Client: My target is the 3-isopropylmalate dehydratase small subunit: MKDKIKGRVWKFGDDIDTDIIIPGRYLVLTDENELAKHAMEGLDPEFYSKTKEGDIILAGKNFGCGSSREHAPIALKAAGISAVVAESFARIFYRNAINVGFPLLESEKISSSFDEGEEIELDMDKGVLKNERTGKEYKVKKLPEFMLEILNNGGLIPYLKEKLKEEM

The starting minibinder is: QEEKEEAAEALKEAIKNYEKAQEKALERLKEAKESGLDDEELEEVADESDEERQEAMMEPFRDFMKVFGDSGDDEEMEEFFDEYILQ

Backbone model:
Amino acid sequence: MKDKIKGRVWKFGDDIDTDIIIPGRYLVLTDENELAKHAMEGLDPEFYSKTKEGDIILAGKNFGCGSSREHAPIALKAAGISAVVAESFARIFYRNAINVGFPLLESEKISSSFDEGEEIELDMDKGVLKNERTGKEYKVKKLPEFMLEILNNGGLIPYLKEKLKEEM
Amino acid sequence: QEEKEEAAEALKEAIKNYEKAQEKALERLKEAKESGLDDEELEEVADESDEERQEAMMEPFRDFMKVFGDSGDDEEMEEFFDEYILQ
């Protein structure tokens, strides 16, 4: 995973629940590329066709609320979303995103600081989100080192398997 | 030394059980969909399966990190578990 991520803003509000992110009828899908096609279908059925690798979601409070599924962060990641920066995350969604290696970062009122489609750079090491056009920088909460290690390994299970190899 | 070996073996078993539970969860979802359950009902099935998987990993992962973890990360990881896993 890259420490610096460049992409375009996808702007959402509060209470984006997992039904919006990935409808329940698709939970039987095991192929992440098939899941990606239905990412954000509850809000924008054309989301997948519009995303580009590196895009970043900026959202309000309680992103990922509702029912808990690893399918939701998997779908977003596979659709090319490199991270979500939100005011807050639902607890279980946050855990599931870490488990599948999908970065989530907290920042107050970050969504209102940008317009849809603006080009931004996220620096997770420095905890900075930068508007590429204006050069304005906004703080985001840094992730703890162990979480960065889990993300860099692609999720919790890959991380644990690597740690077990080191102790064998 | 013996504690480290026991923690590692417990975690290996937990990972295996987690992966088996993922397969079982998929089978339950497919069966539920074939039975005509709607999106909300399928989500409930997935929620129950997710709780089983996470519960199976919780203690072995915590024990492993206590034995093998970096001392600087232990408190943050315990907070993560208490805040995000156990609830």

How does it sit?

Consultant: Its first helix lies against the target's Leu160, Leu164 and Val28, its second meets Arg25, Arg69 and Arg95, and its third covers Phe146. All structures and outcomes here are computed from models of the interface rather than measured. Replaced residues are always the binder's, and their contact partners the target's.

Client: What about tyrosine 18 to aspartate, lysine 30 to serine and aspartate 50 to lysine?

Consultant: Tyr18 touches Glu70 and Ile157, Lys30 touches Val28, and Asp50 pairs with Arg95. The modelled interface deteriorates sharply. None of the new residues makes firm contact. Lost aromatic packing and a lysine near positive Arg95 may both contribute.

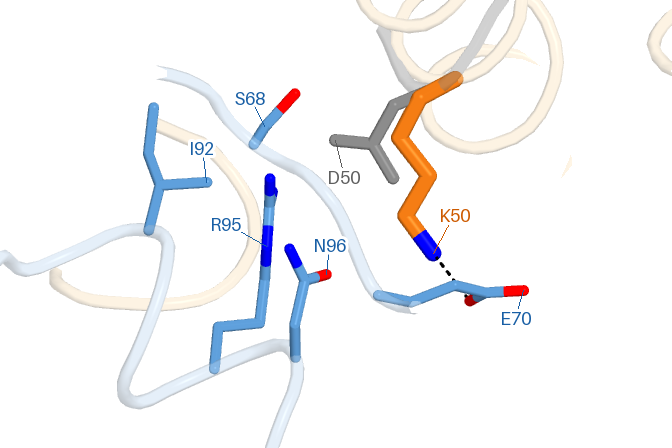
Aspartate 50 to lysine near Glu70 and Arg95, with the old side chain gray, the new orange and target residues blue. Only one of the repeated predictions is pictured each time, with dashes for its possible hydrogen bonds; the description keeps to bonds found in a majority of the models.

Client: Aspartate 47 to alanine and phenylalanine 80 to methionine?

Consultant: Asp47 bonds with Ser67, Ser68 and Arg69, while Phe80 rests against Tyr94, Phe146 and Met147. The pair is predicted to be tolerated, leaving the baseline unchanged. Ala47 touches Ser68, and Met80 keeps Phe146 and Met147, probably preserving enough hydrophobic cover.

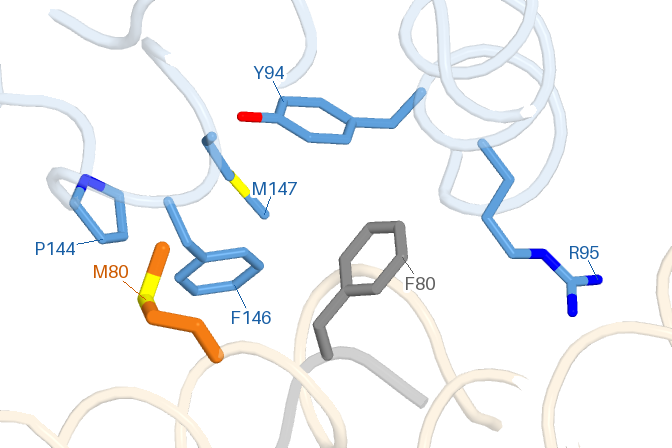
Phenylalanine 80 to methionine, beside target Phe146 and Met147.

Client: Phenylalanine 64 to tyrosine, phenylalanine 68 to leucine and glutamate 83 to aspartate?

Consultant: Phe64 meets Lys163 and Leu164, Phe68 meets Glu167, and Glu83's backbone bonds to Arg91. The prediction is about level. Contacts at 68 and 83 fade, but Tyr64 keeps Leu164, which may matter more.

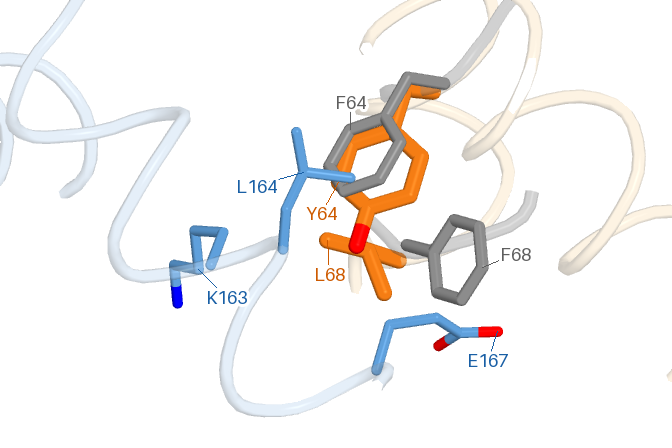
Phenylalanine 64 to tyrosine and phenylalanine 68 to leucine, near target Leu164 and Glu167.

Client: Aspartate 38 to serine, aspartate 39 to glutamate and tyrosine 84 to proline?

Consultant: Asp38 has no stable partner, Asp39 engages Gly24 and Arg25, and Tyr84 touches Arg91 and Tyr94. Predicted binding hardly moves. Pro84 only grazes the target, while Glu39 keeps the Arg25 salt bridge, as its conserved charge would suggest.

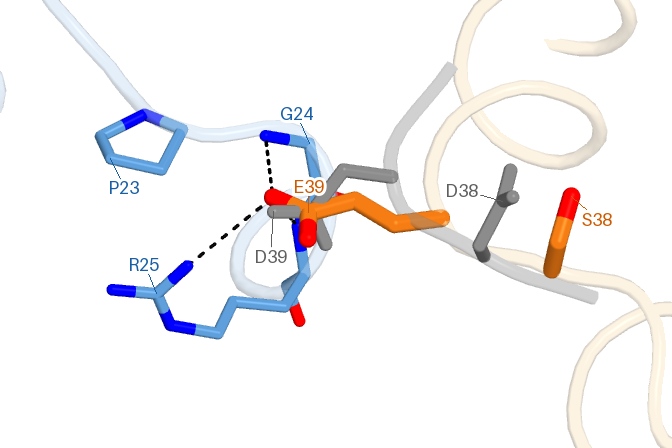
Aspartate 39 to glutamate and aspartate 38 to serine, near target Arg25.

Client: Aspartate 50 to leucine and phenylalanine 68 to isoleucine?

Consultant: Asp50 pairs with Arg95, and Phe68 touches Glu167. This variant comes out ahead in the prediction and becomes the baseline. Leu50 lies against Glu70, Ile68 keeps Glu167, and binder Lys4 gains a salt bridge to Glu167. Removing an acid near Glu70 may help, though neither replacement is isolated.

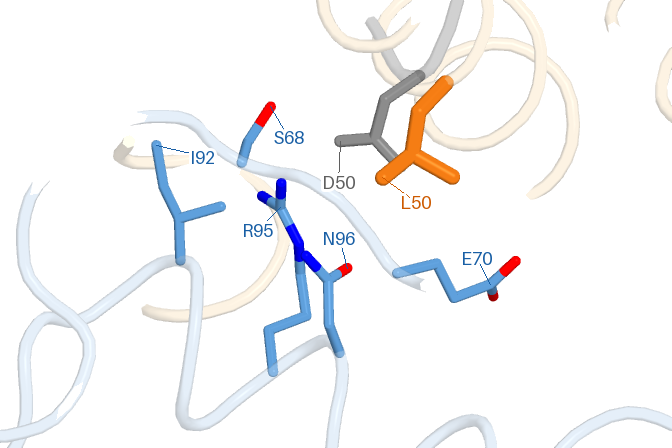
Aspartate 50 to leucine, near target Glu70 and Arg95.

Client: Leucine 11 to glutamine, glutamine 22 to asparagine and leucine 29 to methionine?

Consultant: Leu11 sits against Leu160 and Leu164, Gln22 brushes Glu70, and Leu29 meets Leu27. The set is predicted to be severely damaging. The binder cannot be placed reliably, so new contacts are unknown. A polar group facing two leucines is a plausible cause.

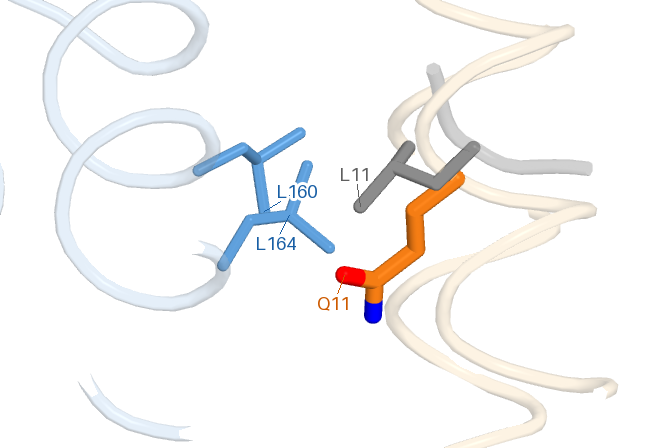
Leucine 11 to glutamine, with target Leu160 and Leu164.

Client: Leucine 26 to lysine, aspartate 39 to glutamate and isoleucine 85 to leucine?

Consultant: Leu26 touches Val28 and Thr30, Asp39 engages Gly24 and Arg25, and Ile85 now lacks a steady partner. The modelled interface improves, and all three carry forward. Lys26 keeps Thr30, Glu39 keeps both partners without the salt bridge, and Leu85 reaches Arg95. That packing may help, but with several first-helix contacts lost, the explanation is incomplete.

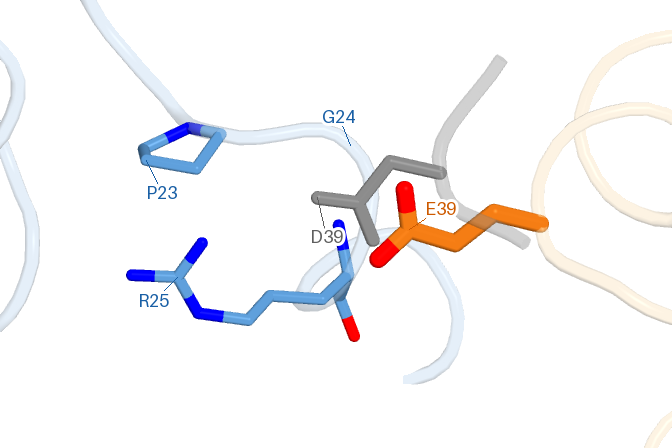
Aspartate 39 to glutamate, beside target Gly24 and Arg25.

Client: Leucine 29 to proline, aspartate 73 to asparagine and tyrosine 84 to glutamine?

Consultant: Leu29 grazes Leu27 and Val28, Asp73 has no lasting contact, and Tyr84 spans Arg91, Tyr94 and Arg95. This is predicted to weaken binding. Pro29 packs against both neighbours and Asn73 reaches Phe146, but Gln84 disengages. That loss, or proline straining the helix, could be responsible.

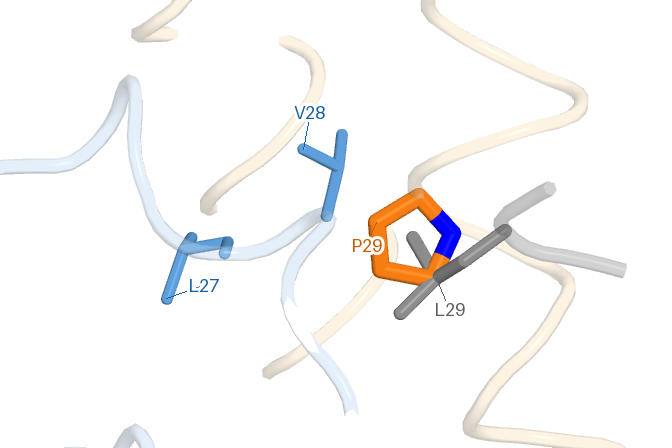
Leucine 29 to proline, beside target Leu27 and Val28.

Client: Glutamate 39 to aspartate, phenylalanine 64 to valine and aspartate 70 to glutamate?

Consultant: Glu39 meets Gly24 and Arg25, Phe64 covers Lys163, Leu164 and Glu167, and binder Asp70 pairs with Lys163. The variant falls far behind in the prediction. Asp39 retains only Arg25 packing, and the other two lose contact. Valine is probably too short to substitute for the ring.

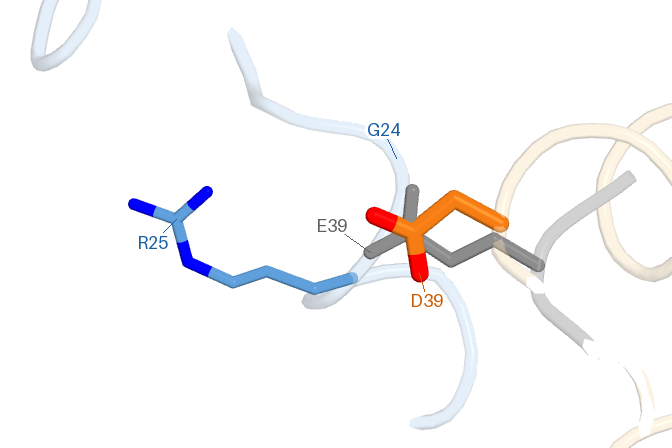
Glutamate 39 to aspartate, beside target Gly24 and Arg25.

Client: Leucine 11 to arginine, lysine 33 to threonine, isoleucine 68 to lysine and glutamate 83 to lysine?

Consultant: Leu11 touches Leu160 and Leu164, and the others meet Val28, Glu167 and Arg91, respectively. Predicted binding weakens greatly, and no dependable arrangement emerges. Charge against the leucine patch is a likely culprit, although four residues change together.

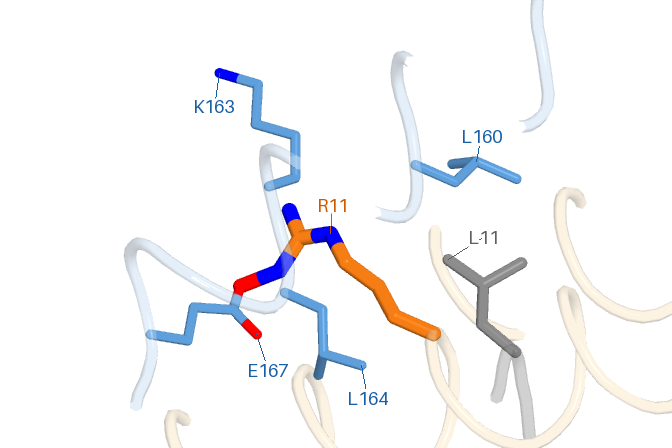
Leucine 11 to arginine, with target Leu160 and Leu164.

Client: Glutamate 39 to leucine, glutamate 43 to asparagine, isoleucine 68 to asparagine and tyrosine 84 to isoleucine?

Consultant: Glu39 bonds to Arg25's backbone, Glu43 to Ser67 and Arg69. Ile68 touches Glu167, and Tyr84 spans Arg91, Tyr94 and Arg95. The modelled interface deteriorates. Leu39 loses the backbone bond, Asn43 keeps Arg69, Asn68 keeps Glu167, and Ile84 keeps only Arg95. Binder Lys4 also releases Glu167, so small losses probably accumulate.

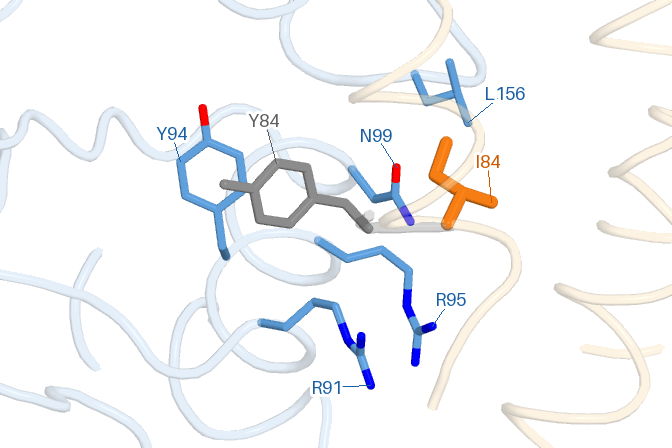
Tyrosine 84 to isoleucine, near target Arg91, Tyr94 and Arg95.

Client: Alanine 8 to serine, glutamine 54 to phenylalanine and phenylalanine 80 to glutamate?

Consultant: Ala8 touches Met168, Gln54 hydrogen-bonds to Arg95 and Asn96, and Phe80 covers Ile98, Phe146 and Met147. These replacements are predicted to be highly damaging. Ser8 leaves Met168, Phe54 meets Arg95 without hydrogen bonds, and Glu80 lies against Pro144 and Phe146, where a charge is probably costly.

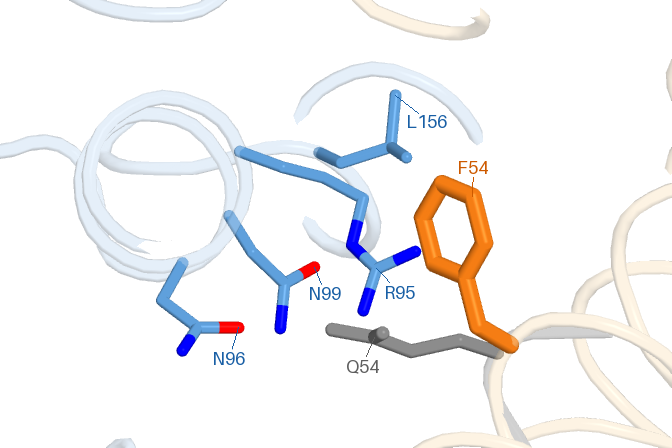
Glutamine 54 to phenylalanine, near target Arg95 and Asn96.

Client: Glutamate 76 to alanine, tyrosine 84 to phenylalanine and leucine 85 to histidine?

Consultant: Glu76 touches Pro144 and Phe146, Tyr84 spans Arg91, Tyr94 and Arg95, and Leu85 meets Arg95. The computed result is essentially unchanged. Ala76 keeps Pro144, Phe84 keeps Arg95, and His85 loses contact, suggesting these positions are forgiving.

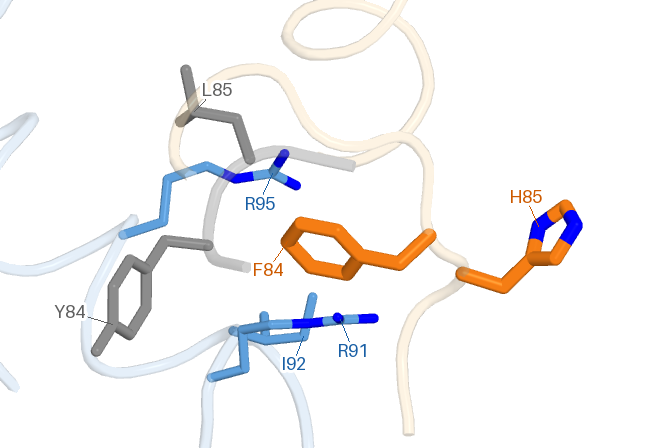
Tyrosine 84 to phenylalanine and leucine 85 to histidine near target Arg91 and Arg95, with the old binder overlaid on the new pose.

Client: Glutamate 76 to glutamine, phenylalanine 80 to isoleucine and tyrosine 84 to valine?

Consultant: Glu76 and Phe80 share the Phe146 patch, and Tyr84 spans the same trio. The set is predicted to be tolerated, without displacing the baseline. Gln76 and Val84 make only glancing contact, but Ile80 stays on Phe146, which may suffice.

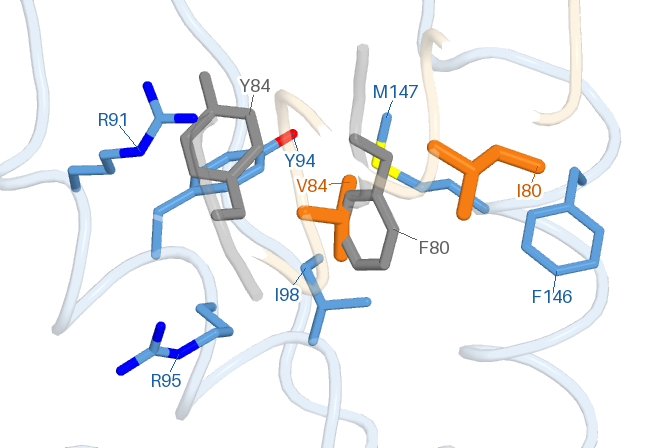
Tyrosine 84 to valine and phenylalanine 80 to isoleucine, near target Arg95 and Phe146.

Client: Alanine 8 to phenylalanine, glutamate 39 to tryptophan, phenylalanine 64 to valine and glutamate 76 to methionine?

Consultant: Their partners include Met168, Arg25, Leu164 and Pro144, respectively. This variant comes out behind in the prediction. Phe8 reaches Leu164 and Glu167, and Met76 keeps Pro144. However, Trp39 loses the hydrogen bond to Arg25 and Val64 again loses contact, which plausibly outweighs the added packing.

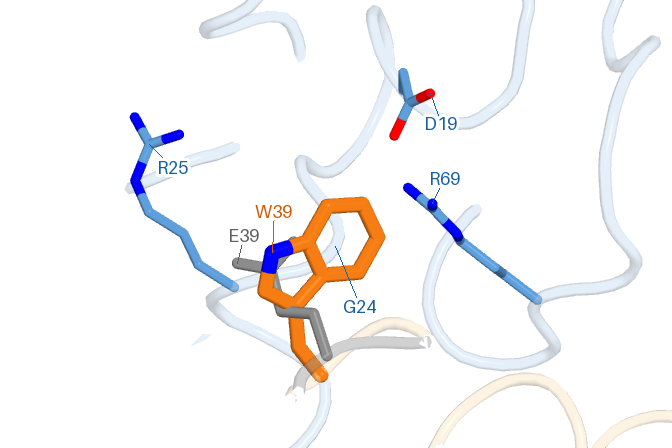
Glutamate 39 to tryptophan, beside target Gly24 and Arg25.

Client: Glutamate 43 to serine, aspartate 47 to alanine, glutamine 54 to leucine and methionine 77 to leucine?

Consultant: Glu43 bonds with Ser67 and Arg69, Asp47 with Ser68, and Gln54 with Arg95 and Asn96, while Met77 touches Phe146. The combination is predicted to be advantageous and becomes the baseline. Ser43 hydrogen-bonds to Arg69, Ala47 meets Ser68, Leu54 lies along Arg95, and Leu77 keeps Phe146. Binder Glu39 and Glu51 gain salt bridges to Arg25 and Arg95, respectively. Perhaps thinning the helix's acids lets those remaining pair better.

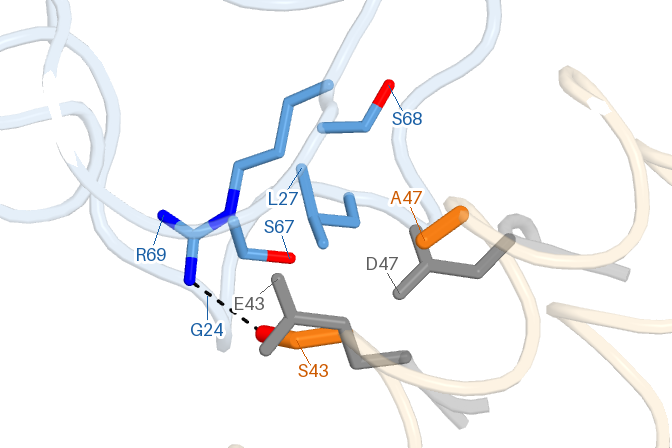
Glutamate 43 to serine and aspartate 47 to alanine, near target Ser68 and Arg69.

Client: Which design is best overall?

Consultant: That one, far ahead of the start in the prediction. It carries Lys26, Glu39, Ser43, Ala47, Leu50, Leu54, Ile68, Leu77 and Leu85: QEEKEEAAEALKEAIKNYEKAQEKAKERLKEAKESGLDEEELSEVAAESLEERLEAMMEPFRDFMKVIGDSGDDEELEEFFDEYLLQ

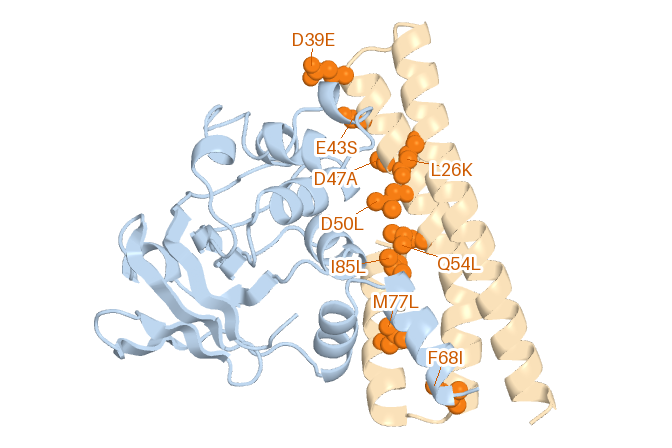
The final complex, with the target pale blue, the binder pale orange and changed side chains as orange spheres.

Client: What does this target want from a binder?

Consultant: Replacements come in groups, so individual roles are inferred. The predictions favor hydrophobic anchors: leucine at binder position 11 and an aromatic ring at 64 around target Leu164, plus a nonpolar residue at 80 against Phe146. Along the polar stretch, they favor an acid at 39 for Arg25, small residues at 43 and 47, and leucines at 50 and 54, with binder Glu51 pairing with Arg95. Positions 76 and 84 accept several side chains. The predictions disfavor polar or charged residues at 11, valine at 64, an acid at 18 or 80, lysine at 50 and proline at 29.